User: A methionine sits among a cluster of tyrosines on the strands of my target, a carbohydrate binding domain-containing protein from Pseudomonas aeruginosa. I have a nanobody for that patch.

Target: EICACLVGSEMCIRDRALEAYQRRYAGTGASTSLLGNLEAGRTYAFSADVRVGDGRGSQAMTYAYLYLESQGRPGEYLPLGYKVVENGRWASLRGQVQLPKGPIKRAELMILSGNQQESMFIDNVQLLQK

Starting nanobody: QVQLVESGGGSVQAGGSLRLSCAASGTTSSIIVDGWFRQAPGKEREGVAALFRKVQFAYYADSVKGRFTVSLDNAKNTVYLQMNSLKPEDTALYYCAAASPPFGDFLSEEFYQYWGQGTQVTVSA

This is the structural model for those sequences.
């Protein structure tokens, strides 16, 4: 069970899924630990709703990674998805990842924007075992 | 490790065009973002353009929007900066850069791990 909280929102994992319930301000992005909630070697489907800016700015790149440290392996950033979003508009960021085998020592979900001059908002985060 | 080698700098009259190239070698599959930066005499180095490789989405500084275009040739692992309608204010030493995660703002130099040595661009009036 993992929760990450920013002003006005939270993300929690239940059973084998990460769920965020409400729209939230995420500054330049968000990260949270998923240690204890992922099975090594498995494939997960990721999705989140993301928004950058208030409708007056330019398009932005949004992206998500899973930072993972496994026993016997150097830490690595595994891509979960990339999406160009129109300023001020909600869009779905989606992807998949297969985890390496071996015991997981650290797992951190990160959802970020390449335009950090604009505020980012994140909602409906899911990471579902396939 | 990634190595970056720039080429294509030179002198040109205002209104002219130049194309800079940045050839990458080494563990290039780790590169997610390419950046172009420039430093004019007496000024701080500033971000000019960046390219997110996966979908080839480009960012540009306001001062070059509409005149410069960044692109990637995946087969050659080479990133280009096409510079059109050049102005004397574009005179600078131009650097290519490359980044792996983690990231910040794509036009901020502190988030790039690999850098070329720079190539001079001089634009005469």
């Amino acid at each position: 069970e993992i929760c990450a909280c920013l002003v006005g929102s939270e993300m929690c994992i239940r059973d084998r899924a990460l769920e965020a319930y409400q729209r939230r301000y995420a500054g330049t992005g968000a990260s949270t630990s998923l240690l204890g909630n992922l099975e090594a070697g498995r494939t997960y489907a990721f999705s989140a709703d993301v928004r950058v800016g208030d409708g007056r700015g330019s398009q932005a790149m949004t992206y998500a990674y899973l930072y993972l440290e496994s026993q016997g392996r150097p830490g690595e950033y595994l891509p979960l998805g990339y999406k160009v979003v129109e300023n001020g508009r909600w869009a779905s960021l989606r992807g998949q990842v297969q985890l390496p085998k071996g015991p997981i020592k650290r797992a951190e979900l990160m959802i970020l924007s390449g335009n950090q001059q604009e505020s980012m908002f994140i909602d409906n985060v899911q990471l579902l075992q396939k | 490790q990634v190595q970056l080698v720039e080429s294509g700098g030179g002198s040109v009259q205002a209104g002219g065009s130049l194309r800079l190239s940045c050839a990458a070698s080494g563990t290039t599959s780790s590169i997610i973002v390419d950046g172009w930066f420039r430093q004019a005499p007496g000024k701080e180095r500033e971000g000019v353009a960046a390219l997110f490789r996966k979908v080839q989405f480009a960012y540009y500084a306001d001062s070059v929007k509409g005149r410069f275009t960044v692109s990637l040739d995946n087969a050659k692992n080479t990133v280009y900066l096409q510079m059109n309608s050049l102005k004397p204010e574009d005179t600078a030493l131009y650097y290519c850069a490359a980044a792996s995660p983690p990231f910040g703002d794509f036009l901020s130099e502190e988030f790039y791990q690999y850098w070329g040595q720079g190539t001079q661009v001089t634009v005469s009036a």

Advisor: That is the target's M61, with Y63, Y65, Y77 and Y82, bordered by a loop carrying G114 to Q117. The nanobody meets them through CDR2 (positions 52 to 59 here) and CDR3 (100 onward), numbered sequentially along the chain. All structures and binding outcomes here are computed, not measured. Each step changes nanobody residues in the working design, the best so far, and the residues they contact are the target's.

User: F103 packs on Y63 and Y65, and F106 on M61, Y63 and G114. What verdict would you give F103N with F106Y?

Advisor: Unfavourable; predicted binding goes down, and no reliable pose emerges. Both changes add polarity against a largely aromatic surface, which may be the cost.

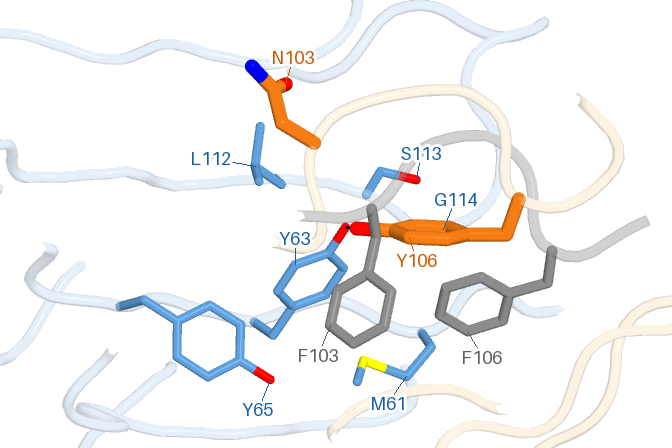
F106Y and F103N near target M61, Y63 and Y65, with old side chains gray, new ones orange and target residues blue. These views use one predicted model apiece and draw its polar contacts as dashes; the text goes by what most predictions agree on, which may be fewer bonds.

User: K54 touches Y82, F57 covers Q59 to M61 and V84, P101 meets Y65 and Y77, and P102 meets Y77. Are K54R, F57L, P101G and P102V likely to strengthen binding?

Advisor: No, they probably weaken it greatly. The model cannot place this variant with confidence. Losing both prolines could loosen CDR3, while leucine offers less surface than phenylalanine.

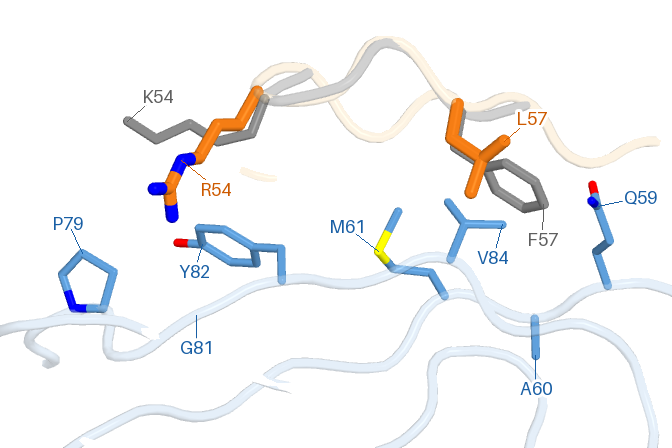
F57L and K54R, overlaid on the earlier pose, near target M61, Y82 and V84.

User: V55 grazes M61 and V84, and S100 has no steady partner. Is the binder improved by V55A and S100V, together with F57Y and F106W at the rings on M61?

Advisor: It appears so, with a large predicted gain, and this becomes the working design. The pose shifts: A55 reaches Y82, V100 reaches Y77, and Y57 keeps M61 and V84. W106 retains the old packing and hydrogen-bonds to Y63, as an indole can and a phenyl ring cannot. The nanobody's I32, in CDR1, gains Y65, while its Y59 loses M61 and G114. Broader coverage of the tyrosines may explain the gain, but no single change can claim it.

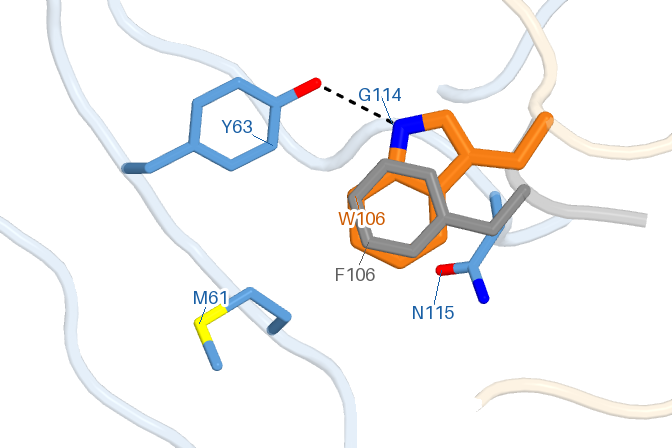
F106W beside target M61, Y63, G114 and N115.

User: P102 now packs on Y65, Y77, M110 and L112, and its backbone bonds to Y63. W106 lies on M61, Y63 and G114. How would P102Y with W106L change engagement?

Advisor: It sharply weakens predicted engagement, leaving the pose uncertain. Tyrosine may not fit the proline's snug seat, and leucine cannot supply the indole's hydrogen bond.

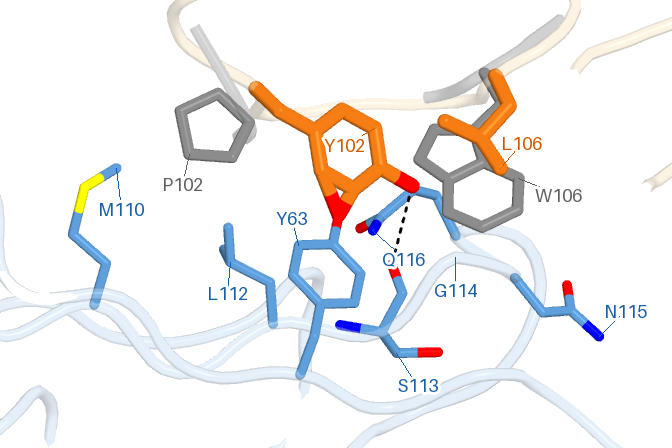
P102Y and W106L near target Y63, M110, L112 and G114.

User: D105 only brushes Y25 to G27 and Q117. Is D105I, paired with W106V at the tryptophan on Y63, likely to be harmful?

Advisor: Yes, likely very harmful, with no dependable pose. Valine is probably too short to span M61 and Y63, and isoleucine brings a greasy group to a polar edge.

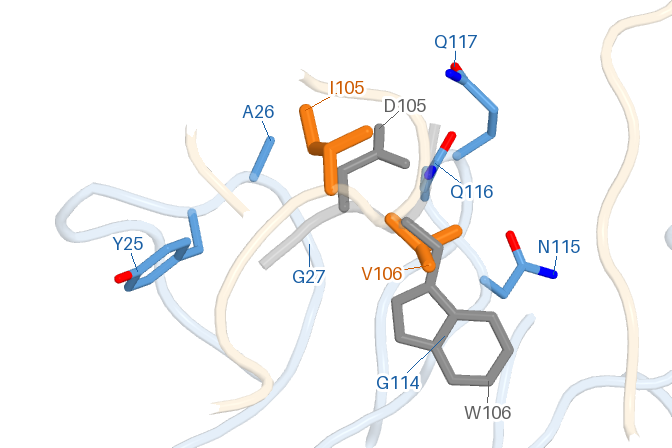
D105I and W106V near target Y25, G114, Q116 and Q117.

User: K54 rests on P79 and Y82, and F103 now on M110 and L112. What is the verdict on K54L with F103S?

Advisor: Favourable; predicted binding goes up, and both changes carry forward. L54 keeps Y82 and S103 keeps L112. Each touches less than before, so contacts do not explain the gain, but this pose evidently needs no ring at 103.

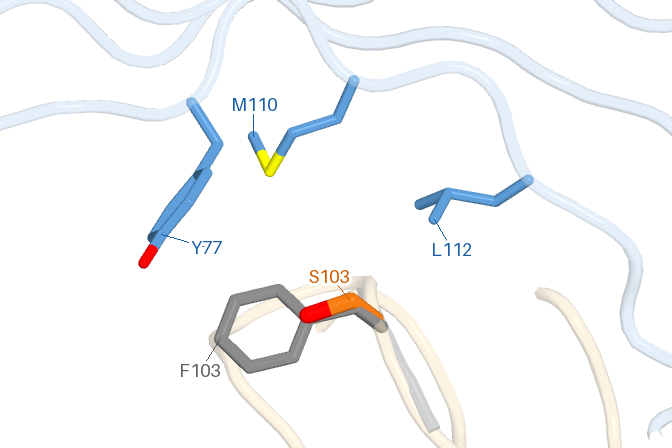
F103S beside target Y77, M110 and L112.

User: Y57 packs on M61 and V84, and D105 now on Q116. Are Y57W and D105N likely to strengthen binding?

Advisor: No, they probably weaken it severely. No convincing complex forms in the model. The larger ring may crowd M61, or the aspartate's charge may matter.

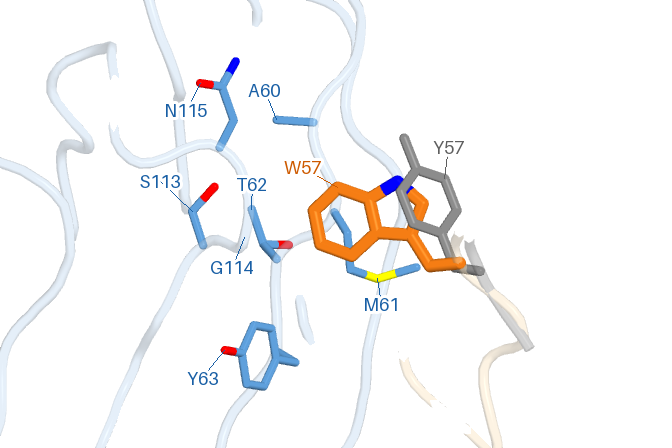
Y57W, overlaid on the earlier pose, near target A60, M61 and Y63.

User: S103 touches L112, and D105 touches Q116. Is the binder improved by S103R with D105G?

Advisor: It appears not; predicted binding worsens greatly, and the pose is unresolved. Arginine puts a long, charged chain near a leucine, while glycine may leave the loop too flexible.

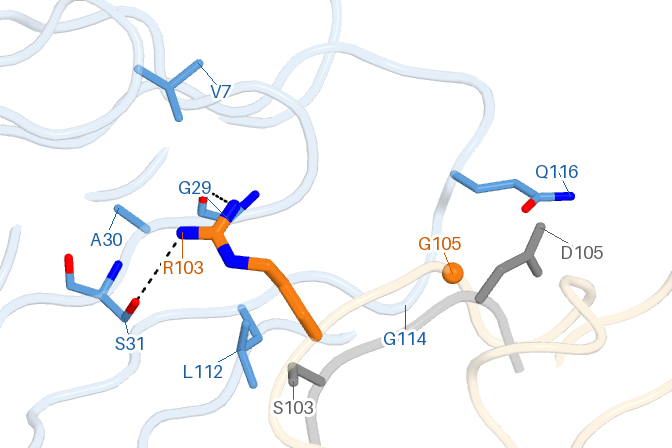
S103R and D105G near target L112, G114 and Q116.

User: G104 hydrogen-bonds to Q116 through its backbone. How would G104L affect engagement, along with Y57I at the ring on M61 and V84?

Advisor: Predicted engagement is much weaker, without a trustworthy pose. There may be little room for leucine beside Q116, and isoleucine lacks the tyrosine's flat face.

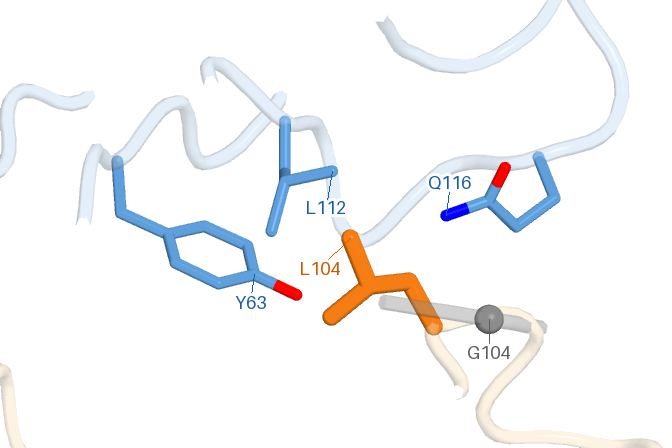
G104L, overlaid on the earlier pose, near target Y63, L112 and Q116.

User: I32 touches Y65 and Y77, P101 touches Y77, G104 bonds to Q116, and W106 bonds to Y63. Are I32W, P101F, G104V and W106V likely to be harmful?

Advisor: Yes, a large loss is predicted. W32 packs on Y65 and P79, F101 on Y77, and V104 on G27 and L112, but V106 merely skims Q116. The backbone bond from P102 to Y63 also goes. The nanobody's Y59 gains bonds to M61 and G114, which apparently cannot compensate for CDR3 loosening its hold on Y63.

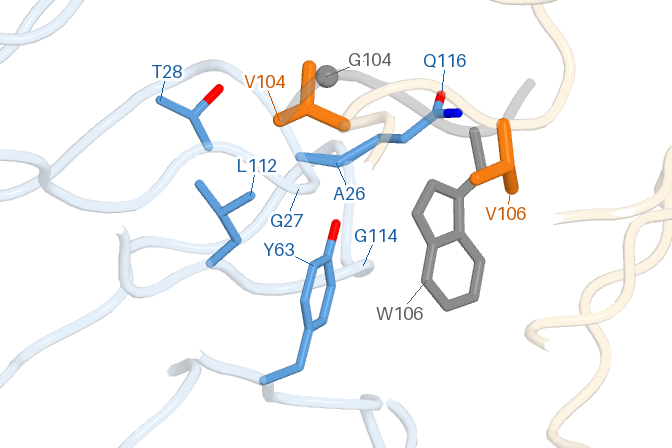
G104V and W106V near target G27, Y63, L112 and Q116.

User: F52 spans M61, Y63, Y65 and Y82. Y57 and W106 flank M61, and D105 meets Q116. What about F52K, Y57W, D105H and W106L?

Advisor: Strongly unfavourable; predicted binding drops, and the placement is unreliable. Two central rings disappear, one replaced by a charge, which probably suits this hydrophobic patch poorly.

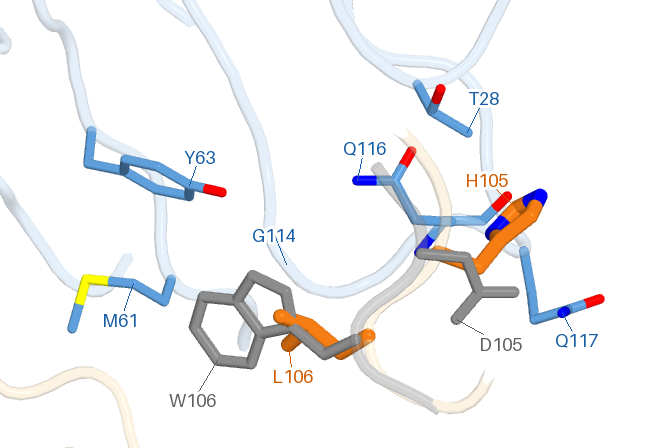
W106L and D105H, overlaid on the earlier pose, near target M61, Y63 and Q116.

User: Y59 hardly reaches N115, while Y57 sits on M61 and V84. Are Y57I and Y59L likely to strengthen binding?

Advisor: No, they probably weaken it greatly, and the model finds no firm pose. Since Y59 touches so little, losing the ring at 57 is the likelier cause, though it is not isolated.

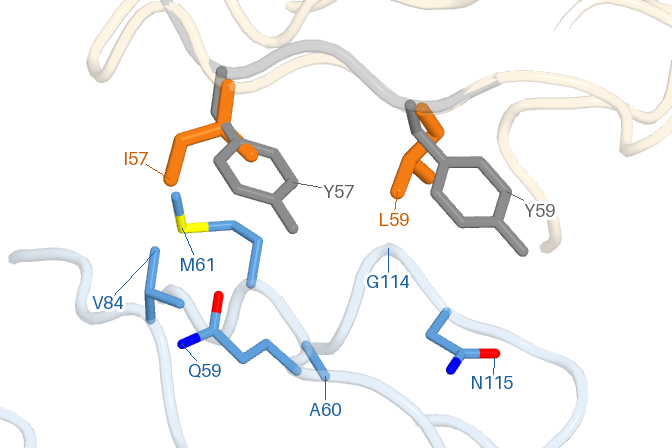
Y57I and Y59L, overlaid on the earlier pose, near target M61, V84 and N115.

User: L54 packs on Y82, and G104 bonds to Q116. Is the binder improved by L54F with G104K?

Advisor: It appears not; predicted binding is far worse, with no clear pose. Another bulky residue at 104 suggests crowding again, although F54 could contribute.

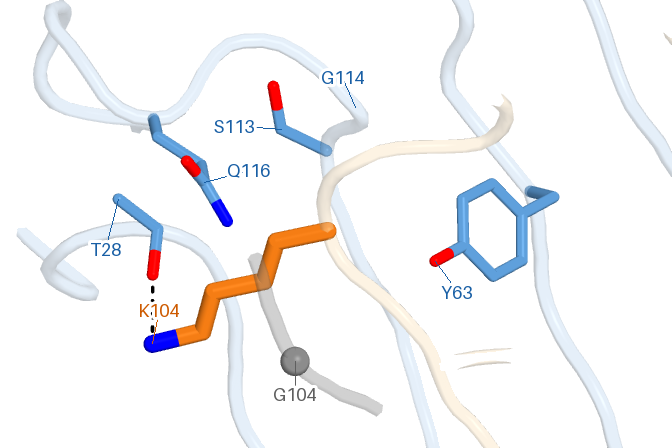
G104K near target T28, Y63, G114 and Q116.

User: A55 rests on Y82, and D105 on Q116. How would A55S with D105K change engagement?

Advisor: It weakens predicted engagement greatly, and the binding mode is uncertain. Lysine reverses the charge at 105, and serine adds a hydroxyl at a nonpolar contact. Either could be responsible.

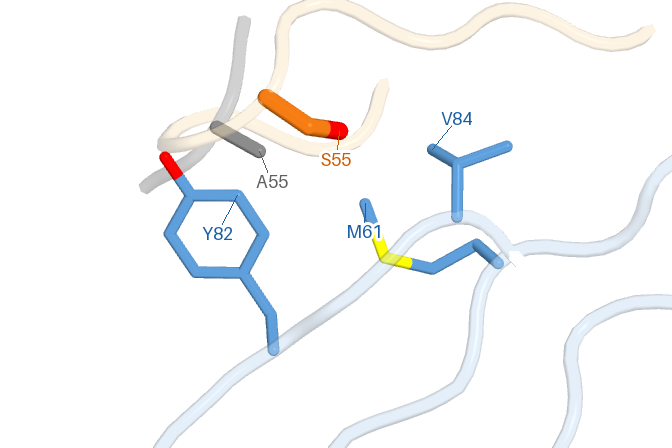
A55S beside target M61, Y82 and V84.

User: Is A55L, at that same Y82 contact, likely to be harmful with P102Y, at the proline among Y65, Y77, M110 and L112?

Advisor: Yes, likely harmful. The pose shifts, and L55 touches M61 and Y82. Y102 keeps the backbone bond to Y63 but loses the proline's packing, while W106 stops packing on Y63 and F52 leaves Y65. The larger side chains seem to displace the binder.

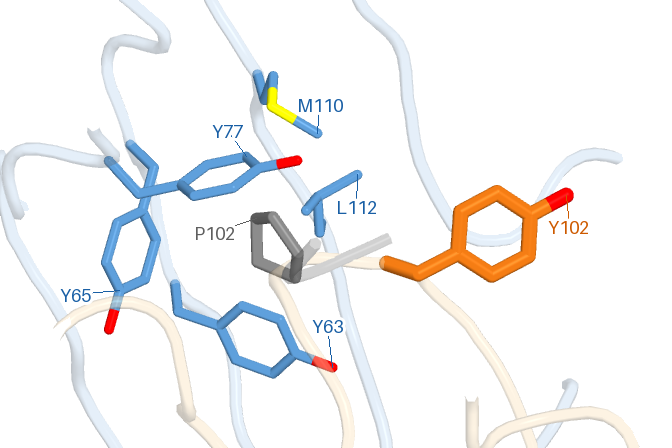
P102Y among target Y63, Y65, Y77, M110 and L112.

User: Y57 covers M61 and V84, Y59 brushes N115, S103 touches L112, and G104 bonds to Q116. What is your verdict on Y57K, Y59Q, S103T and G104Q?

Advisor: Very unfavourable; predicted binding falls, and no credible pose remains. Ring loss at 57 and bulk at 104 recur as plausible causes, so this says little about the other two changes.

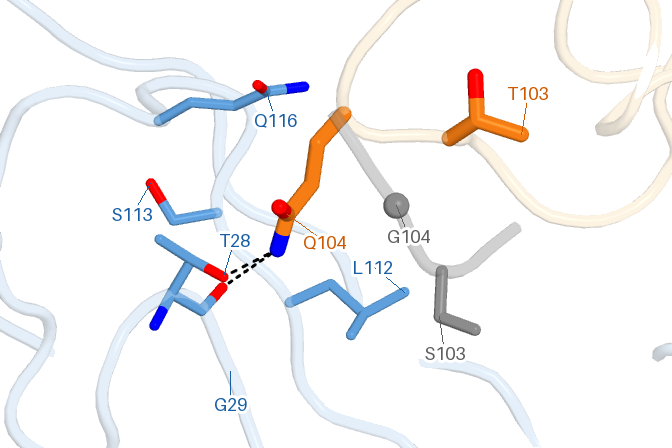
G104Q and S103T near target T28, L112 and Q116.

User: At those same contacts with L112 and Q116, are S103P and G104A likely to strengthen binding?

Advisor: Yes, likely, and both join the working design. P103 takes over the backbone bond to Y63 from P102, which now packs on that ring and leaves L112. A104 packs on Q116 and bonds backbone to backbone with N115, while D105 bonds to the backbone of Q116. Proline and alanine restrict the backbone with little bulk, so together they may hold the loop in a suitable shape.

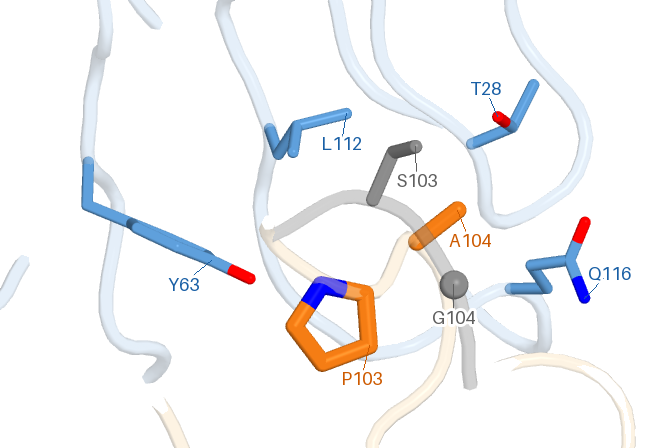
S103P and G104A near target T28, Y63, L112 and Q116.

User: Which design comes out best, and what does this target want?

Advisor: This one, carrying K54L, V55A, F57Y, S100V, S103P in place of the original F103, G104A and F106W. It has a confident modelled interface and far better predicted binding than the start.

Final nanobody: QVQLVESGGGSVQAGGSLRLSCAASGTTSSIIVDGWFRQAPGKEREGVAALFRLAQYAYYADSVKGRFTVSLDNAKNTVYLQMNSLKPEDTALYYCAAAVPPPADWLSEEFYQYWGQGTQVTVSA

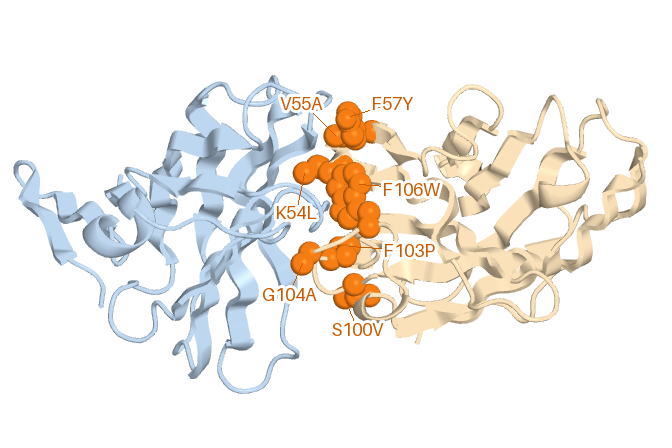
The final complex, with the target pale blue, the binder pale orange and side chains that differ from the start as orange spheres.

The predictions favor aromatic binder residues around the target's M61 and Y63: F52 across the tyrosines, Y57 against M61 and V84, and W106 packing on and bonding to Y63. Modest nonpolar side chains suit the remaining tyrosines, with L54 and A55 on Y82, and I32, V100, P101 and P102 over the area of Y65 and Y77. Toward the target's N115 and Q116, they favor a compact, restrained loop of P103, A104 and D105 that makes hydrogen bonds.

They disfavor aliphatic residues at 57 or 106, tryptophan at 57, anything larger than alanine at 104, and replacing P102 or D105. Every step combines changes, so these preferences are inferences, firmest where the same pattern recurs.